The starting design was an antibody Fv with no dependable predicted position on its target, a DUF2158 domain-containing protein from Hymenobacter montanus. All structures and binding effects here were computed rather than measured.

Target sequence: MTMFAVGDTVKLKSGSPVMTVAEVEGDEVVCIWFDKSQQNKQRFPAATLIKNKPRTGSSTIVPIRPPSRHSY

Starting design: VH: EVQLVESGGGLVQPGGSLKLSCAASGFTFSNSLVHWVRQASGKGLEWVGRIRTKVMDYATAYAASMRGRLTISRDDSKNTAFLQMNSLKSDDTAMYYCVIRNGPIFDQWGQGTLVTVSS VL: DIVMTQSPLSLSVTPGEPASISCRSSQSLLASIGVSLLEWYLQKPGQSPQPLIYLASNRFSGVPDRFSGSGSGTDFTLKIIRVEAEDAGTYYCMQSLRLPRTFGQGTRLEIK

Folding the sequences together gives this model.
């Protein structure tokens, strides 16, 4: 099972824009992204998400992930 | 270093009010869910309530036994959460913990602040 | 509310011997992601609770590998392969599937 943290970049397994994890509670993951200047937010089951990784050979500048959640 | 420090506990009479604070440092407080959990002396743990982050409009939830008597709030600019308790009863006597939840576990607990409700 | 029931409520173990604690929920804790939303916490004497296990079987950072969690659905077990003196305290299971979050009554582990 993939663990998500606030600041991770993710996509839906079925395909989607890149989203940022803003909150995690249980199996509920809140993601934000924006379309033009509009911020969107939505809740997703964790099972529907995968972590976003740069494409092979790509050096895409992704937004700086927020500081790692303190698991502390 | 991550720290959570609760304060504001003390002795209060039945029917009284008390406001607890939870001061956080060493992490990005505004990204974290904040929960309150209590423990009466010699007893188990009881979840009291929680407040979400700004992204979720600071939405709150409370245990049924506490509904109507509690307000959880937070001030992200001061890295502080609050638990306002009203209409206190003797069975509210407990250690109150501020707890951070990031992901699938309560990963950081404060030291607790003791609330005693007694005549 | 989901009722969490632990057994035994008290356990006395010789150092170096195994310990096993059971936790049962009144409803399935299985989430859509295929894991159970069950956590274990240890409260050592005079201390705040500390995390041990999340999602039924994953050790929290810094938790020794002598601790293991298992189970799914409604029946869960925390095992300590070889108990050490520092393991003394009260162990709580907690479900995180539904609000309110609910804890088991606790299992006090004493070291002989």
């Amino acid at each position: 099972m993939t663990m998500f943290a606030v600041g991770d970049t993710v996509k839906l397994k079925s395909g989607s824009p890149v989203m940022t994890v803003a909150e995690v509670e249980g199996d509920e993951v809140v993601c934000i992204w924006f379309d033009k200047s509009q911020q969107n937010k939505q809740r997703f089951p964790a099972a529907t998400l995968i972590k976003n990784k740069p494409r092979t050979g790509s050096s895409t500048i992704v937004p700086i992930r927020p500081p790692s959640r303190h698991s502390y | 270093e991550v720290q959570l420090v609760e304060s504001g506990g003390g002795l209060v009479q039945p029917g009284g009010s008390l406001k607890l604070s939870c001061a956080a440092s060493g992490f990005t407080f505004s990204n974290s869910l904040v929960h309150w959990v209590r423990q009466a002396s010699g007893k188990g743990l009881e979840w009291v309530g929680r407040i979400r982050t700004k992204v979720m409009d600071y939405a709150t939830a409370y245990a049924a036994s506490m509904r109507g008597r509690l307000t959880i709030s937070r001030d992200d600019s001061k890295n502080t959460a609050f638990l306002q308790m009203n209409s206190l009863k003797s069975d509210d006597t407990a250690m109150y913990y501020c707890v951070i939840r990031n992901g699938p576990i309560f990963d950081q607990w404060g030291q607790g602040t003791l609330v005693t409700v007694s005549s | 509310d989901i009722v969490m029931t632990q057994s035994p409520l008290s356990l006395s173990v010789t150092p170096g011997e195994p310990a096993s604690i059971s936790c049962r929920s009144s409803q399935s804790l299985l989430a859509s992601i295929g894991v159970s939303l069950l956590e274990w916490y240890l409260q050592k004497p005079g201390q705040s609770p500390q995390p041990l296990i999340y999602l039924a079987s994953n050790r929290f950072s810094g938790v020794p590998d002598r601790f293991s969690g298992s189970g799914s659905g409604t029946d869960f077990t925390l095992k300590i392969i070889r108990v050490e003196a520092e393991d003394a305290g009260t162990y709580y299971c907690m479900q995180s599937l539904r609000l309110p979050r609910t804890f088991g009554q606790g299992t006090r582990l004493e070291i002989k």

Residues are numbered sequentially along each chain, not by an antibody scheme. Each step mutated the best design so far, called the template.

Heavy-chain Arg52Tyr/Asn102Ser yielded a binder predicted to grip the target less firmly than the template. The mutations removed a positive charge from CDR-H2 and shortened a polar side chain in CDR-H3. Neither design had a reliable pose, so contacts could not explain the loss.

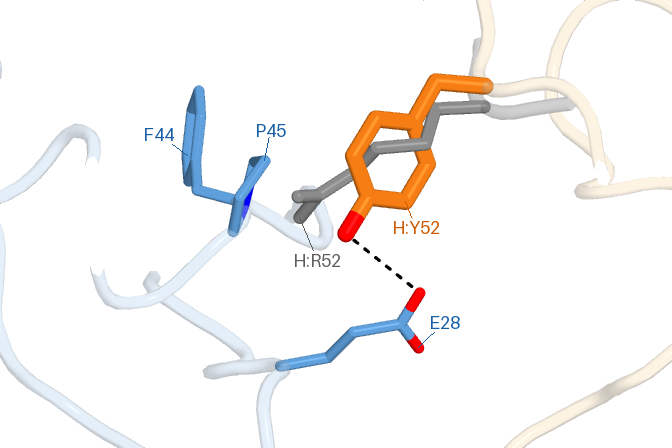
Heavy-chain Arg52Tyr in overlaid models, with the old side chain gray, the new one orange and target Glu28, Phe44 and Pro45 blue. Each close-up shows one of several predicted models, with close polar atoms joined by dashes; the discussion ignores those that don't recur across predictions.

For predicted binding, heavy-chain Met56Gln/light-chain Phe60Leu was harmful. A hydrophobic CDR-H2 side chain became polar, and CDR-L2 lost an aromatic ring. The placement stayed uncertain, and neither mutation could be blamed alone.

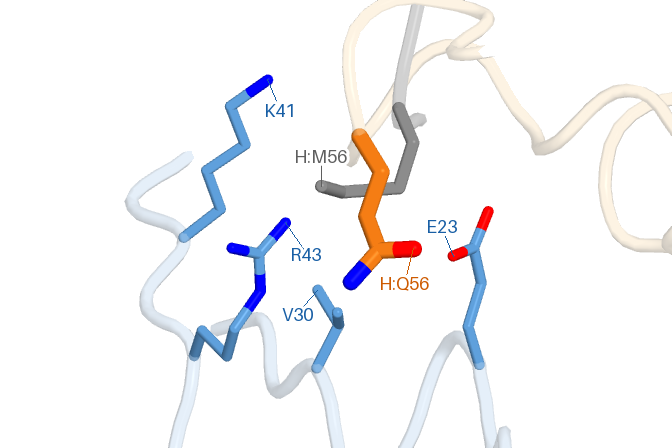
Heavy-chain Met56Gln with target Glu23, Val30, Lys41 and Arg43.

According to the prediction, the heavy-chain Val55Gly/light-chain Leu37Tyr variant bound worse than the template. Glycine removed a branched side chain from CDR-H2 and may have loosened that loop, while tyrosine added bulk to CDR-L1. No trustworthy pose was available to test either explanation.

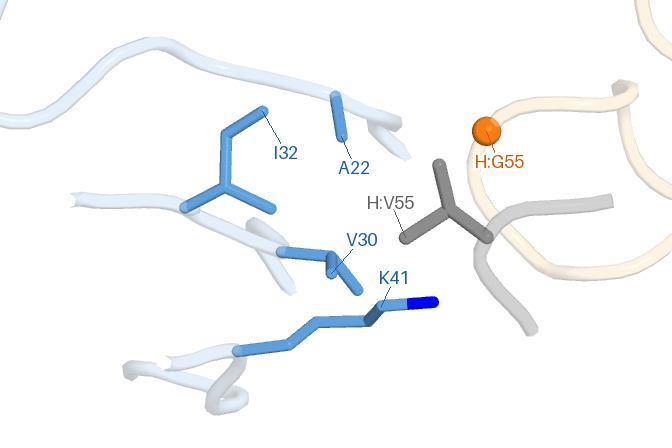
Heavy-chain Val55Gly with target Ala22, Val30, Ile32 and Lys41.

The light-chain Val35Asn variant's modelled engagement remained about steady. This CDR-L1 asparagine rested against target Met1, whereas the valine's partners had been undefined. The contact brought no clear advantage, and the template kept valine.

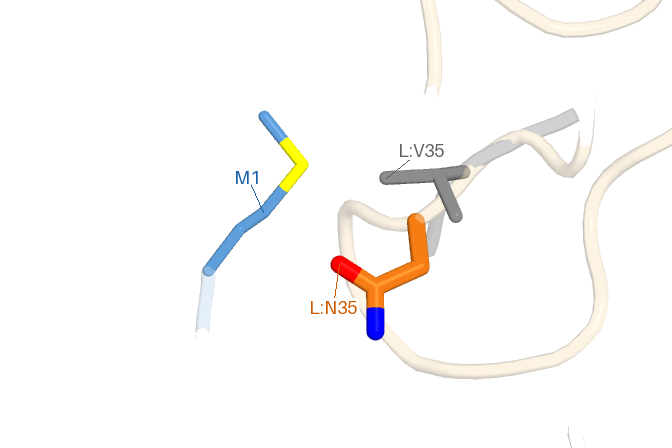
Light-chain Val35Asn with target Met1.

Heavy-chain Leu33Tyr/light-chain Leu37Tyr gave a binder expected to hold the target less firmly. Leucines in CDR-H1 and CDR-L1 both became larger, more polar aromatics. Poor fit was a possible cause, but the binding geometry remained unresolved.

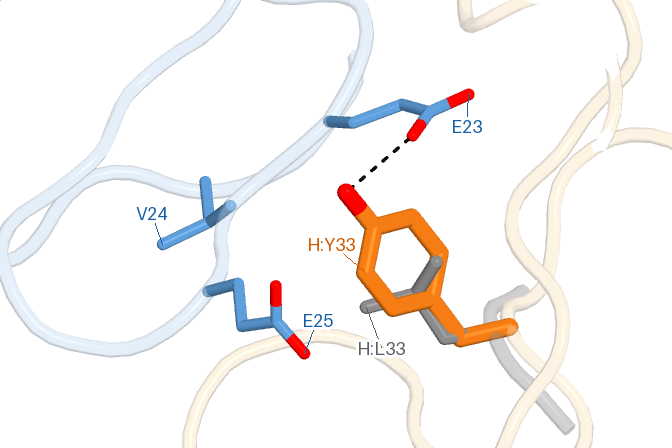
Heavy-chain Leu33Tyr with target Glu23, Val24 and Glu25.

Heavy-chain Arg50Leu/light-chain Ala31Tyr was detrimental to computed binding. CDR-H2 lost a positive charge and CDR-L1 gained a large ring, again with no reliable contacts to interpret.

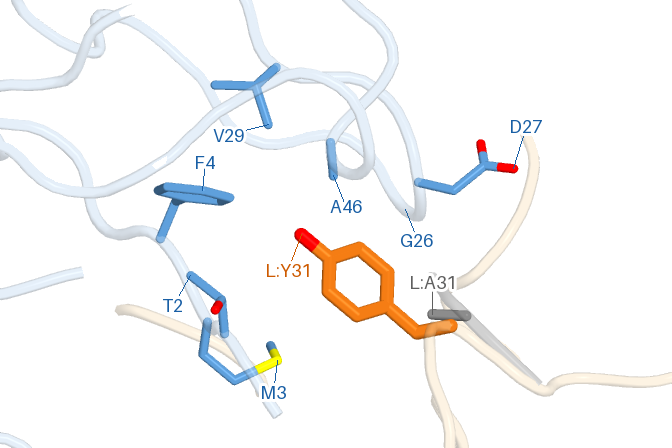
Light-chain Ala31Tyr in overlaid models, with target residues including Met3, Gly26, Asp27 and Ala46.

By prediction, the heavy-chain Thr53Tyr/light-chain Ser32Leu variant bound less well than the template. Small hydroxyl-bearing residues in CDR-H2 and CDR-L1 gave way to bulky ones, and the binder still found no settled position. The starting design remained the template.

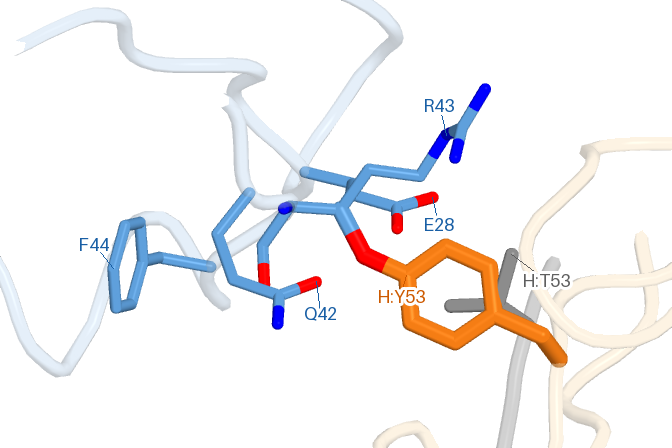
Heavy-chain Thr53Tyr in overlaid models, with target Glu28, Gln42, Arg43 and Phe44.

With light-chain Ala31Thr/Leu55Gln, predicted engagement intensified greatly. A defined pose emerged, in which Thr31 of CDR-L1 lay against target Asp27, while Gln55 of CDR-L2 pressed on target Met3 and hydrogen-bonded to its backbone. A glutamine amide can make such a bond where leucine cannot, which may have helped anchor the target's N-terminus. The mutations were not tested separately, and both entered the template.

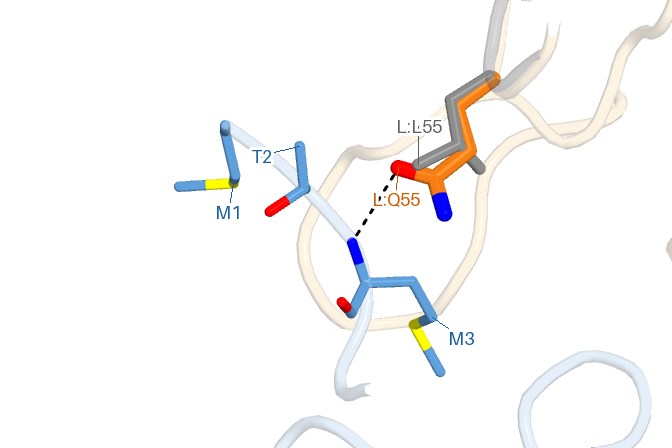
Light-chain Leu55Gln in overlaid models, with target Met1, Thr2 and Met3.

Heavy-chain Met56Ile/light-chain Val35Ile produced a weaker predicted grip than the new template's. In CDR-H2, methionine had reached target Val30 and Arg43, but the shorter, branched isoleucine met only Val30. Light-chain Ile35 kept valine's contacts with target Met1 and Thr2 and added Met3. The lost reach may have outweighed that addition, and neither mutation was kept.

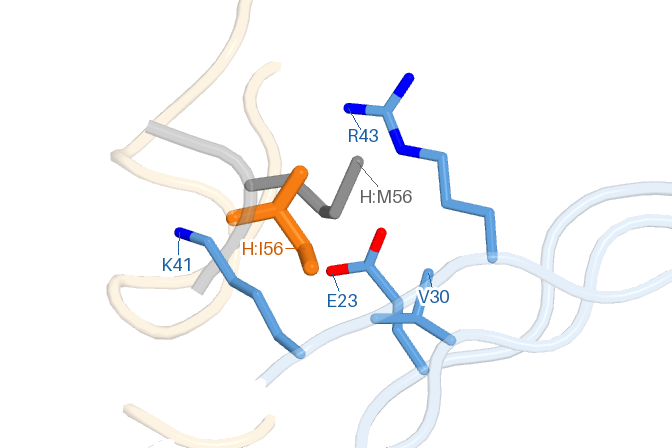
Heavy-chain Met56Ile with target Glu23, Val30, Lys41 and Arg43.

For modelled binding, heavy-chain Arg50Glu/light-chain Leu99Asn was severely harmful. Arg50 of CDR-H2 had formed a salt bridge with target Glu25, which Leu99 of CDR-L3 only grazed. The variant could no longer be placed reliably and was dropped. Turning attraction into repulsion seemed the likeliest cause, although this step did not isolate it.

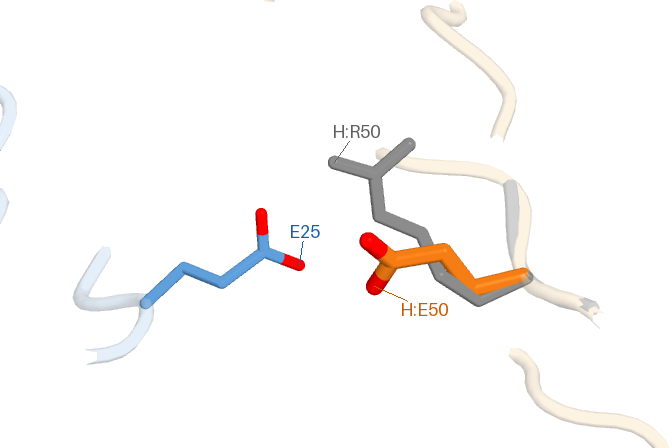
Heavy-chain Arg50Glu in overlaid models, with target Glu25.

According to the prediction, the heavy-chain Ile105Gly variant bound better than the template, and it was carried forward. Neither residue at this CDR-H3 position touched the target consistently, so contacts did not explain the gain. Glycine may have allowed the loop a more suitable shape.

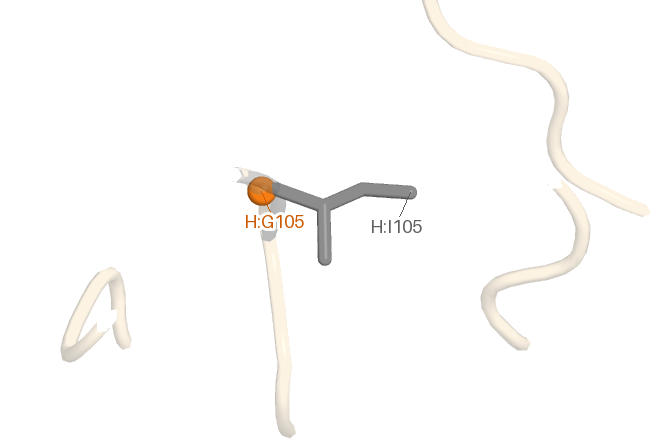
Heavy-chain Ile105Gly, with no target residue near enough to draw.

The light-chain Gly34Tyr/Val35Asn variant's computed engagement faded sharply. Position 34 of CDR-L1 made no lasting contact before or after. The neighbouring valine had covered target Met1, Thr2 and Met3, whereas asparagine hydrogen-bonded to the Met1 backbone and stayed packed only against Met3. Light-chain Gln55 also lost its contact with target Thr2 and its bond to the Met3 backbone. The new bond apparently could not repay these losses, and the template stood.

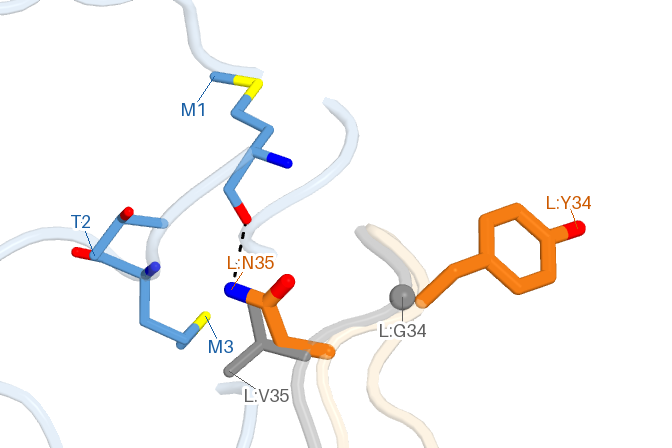
Light-chain Gly34Tyr/Val35Asn with target Met1, Thr2 and Met3.

Light-chain Val35Asn alone yielded a binder predicted to grip far less firmly. Valine's packing on target Met1, Thr2 and Met3 gave way to an uncertain pose, showing that asparagine could do damage without the tyrosine. The same mutation had been neutral in the starting design, perhaps because there was then no established packing to lose.

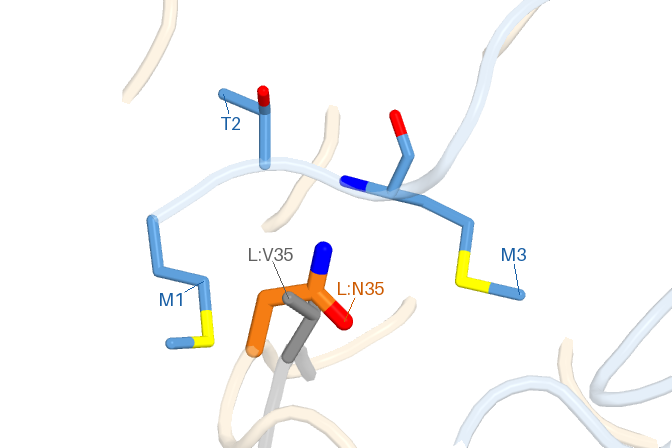
Light-chain Val35Asn in overlaid models, with target Met1, Thr2 and Met3.

Light-chain Ile33Asn/Val35Asn was very damaging to predicted binding. Ile33 of CDR-L1 had nestled against target Met3, Ala46 and Ala47, adjoining the valine's site on the N-terminus. With both side chains polar, the pose became unreliable, plausibly because amides suited this largely nonpolar patch poorly. The valine mutation had caused a large loss by itself, however, so the isoleucine's share was unclear.

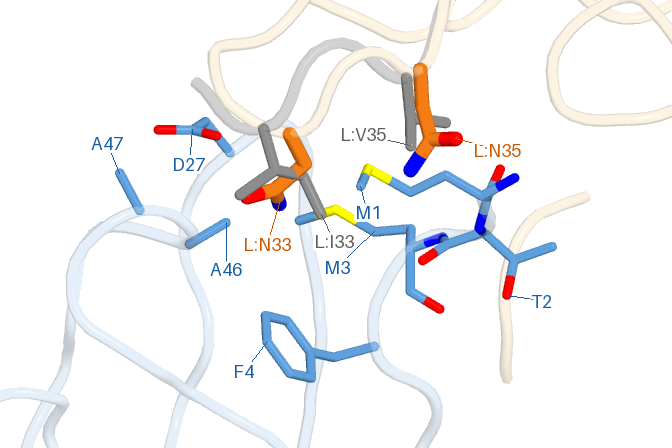
Light-chain Ile33Asn/Val35Asn in overlaid models, with target residues including Met1, Met3, Ala46 and Ala47.

In the prediction, the single light-chain Ile33Asn variant bound far worse than the template. Asparagine kept contact with target Ala47 and hydrogen-bonded to the Thr2 backbone, but gave up Met3 and Ala46. The binder shifted, bringing heavy-chain Asn31 onto target Val6 and heavy-chain Leu33 onto target Glu25. Meanwhile, light-chain Thr31 left target Met3, and light-chain Ser32 lost its hydrogen bonds to target Asp27 and Ala47. This wider disturbance of CDR-L1 probably contributed to the loss, and isoleucine was retained.

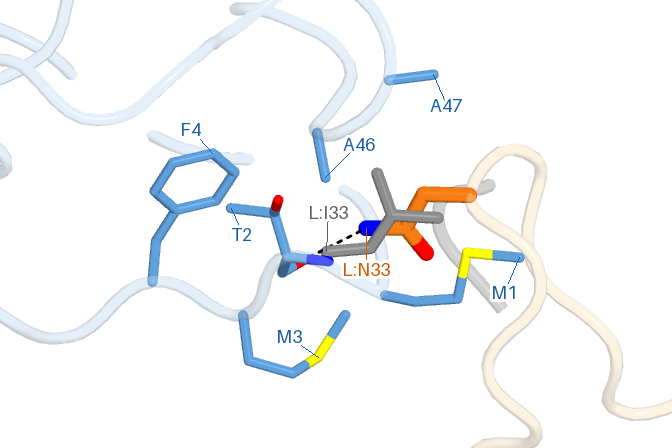
Light-chain Ile33Asn with target Met1 through Phe4, Ala46 and Ala47.

With heavy-chain Asp107Ile/light-chain Arg101Tyr, modelled engagement strengthened, and both mutations joined the template. Position 107 of CDR-H3 had no persistent target contact in either form. In CDR-L3, arginine's salt bridge to target Glu25 was replaced by a glancing touch from tyrosine. Heavy-chain Thr53 gained packing against target Glu23 as heavy-chain Arg52 lost it, and heavy-chain Val55 stopped packing against target Lys41. These exchanges did not readily explain the improvement.

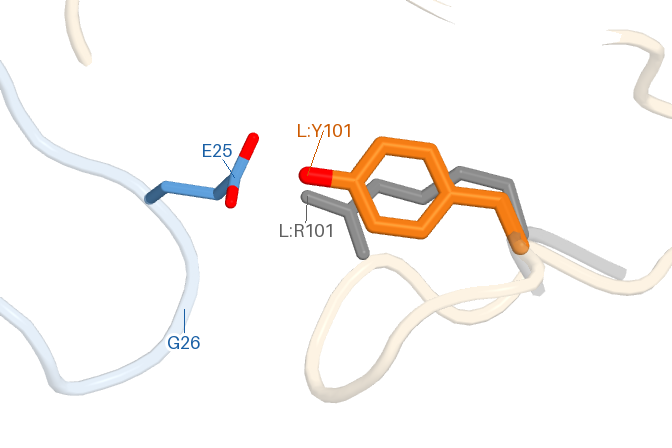
Light-chain Arg101Tyr with target Glu25 and Gly26.

Light-chain Ile33Asn, repeated on this template, gave a binder predicted to grip about as firmly. Isoleucine had touched target Met1, Met3, Ala46 and Ala47, while asparagine met only Ala46. This time light-chain Ser32 gained a hydrogen bond to the target Ala46 backbone, which may have compensated. The mutation's cost thus seemed to depend on whether the surrounding loop held its place. The template was unchanged.

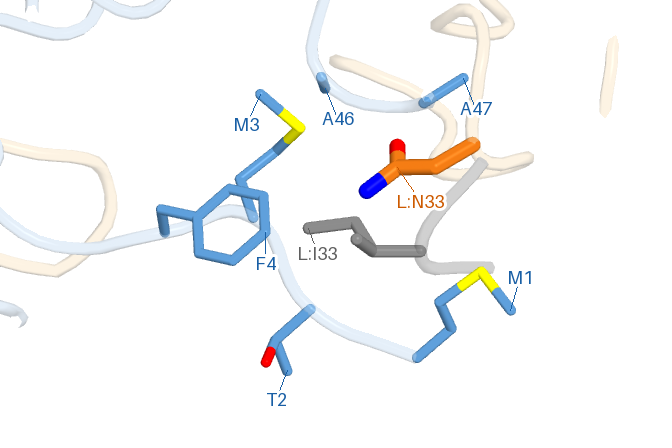
Light-chain Ile33Asn beside target Met1 through Phe4, Ala46 and Ala47.

The best design overall carried heavy-chain Ile105Gly/Asp107Ile and light-chain Ala31Thr/Leu55Gln/Arg101Tyr. It was predicted to bind far better than the start, through a confidently modelled interface.

Final design: VH: EVQLVESGGGLVQPGGSLKLSCAASGFTFSNSLVHWVRQASGKGLEWVGRIRTKVMDYATAYAASMRGRLTISRDDSKNTAFLQMNSLKSDDTAMYYCVIRNGPGFIQWGQGTLVTVSS VL: DIVMTQSPLSLSVTPGEPASISCRSSQSLLTSIGVSLLEWYLQKPGQSPQPLIYQASNRFSGVPDRFSGSGSGTDFTLKIIRVEAEDAGTYYCMQSLRLPYTFGQGTRLEIK

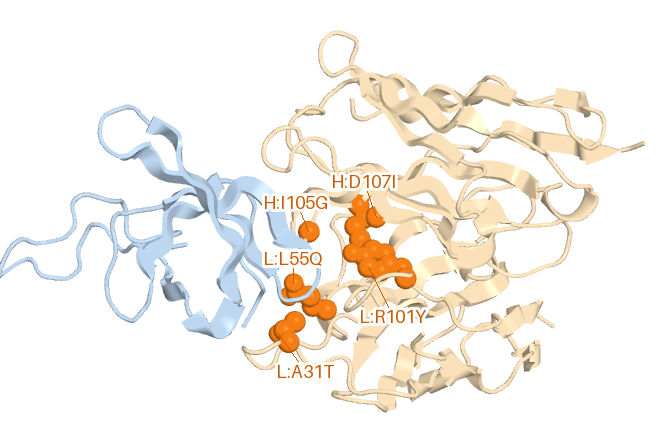
The final complex, with the target pale blue, the binder pale orange and side chains that differ from the start as orange spheres.

The predictions favored a light chain that combined nonpolar packing with well-placed hydrogen bonds. Light-chain Val35 and Ile33 covered the target's N-terminus and Ala46/Ala47 patch, with valine the safer choice at 35 and the need for isoleucine at 33 depending on context. Around them, light-chain Gln55 offered an amide beside target Thr2 and Met3, and the small, polar light-chain Thr31 and Ser32 met target Asp27.

On the heavy chain, the favored design matched the target's charges: Arg50 paired with target Glu25, Arg52 with target Glu23 and Glu28 despite the nearby target Arg43, and Asp57 with target Lys41. Heavy-chain Thr53 hydrogen-bonded to target Glu23, and the long, flexible heavy-chain Met56 spanned target Glu23, Val30 and Arg43. None of these positions was tested alone. Away from direct contact, glycine was preferred at heavy-chain 105, while heavy-chain Ile107 was supported only jointly with light-chain Tyr101.

The predictions argued against asparagine at light-chain 35 once the pose had formed, and against combinations that reversed the charge at heavy-chain 50, replaced heavy-chain Met56, or put bulky side chains at heavy-chain 53 or light-chain 31, 32 and 37.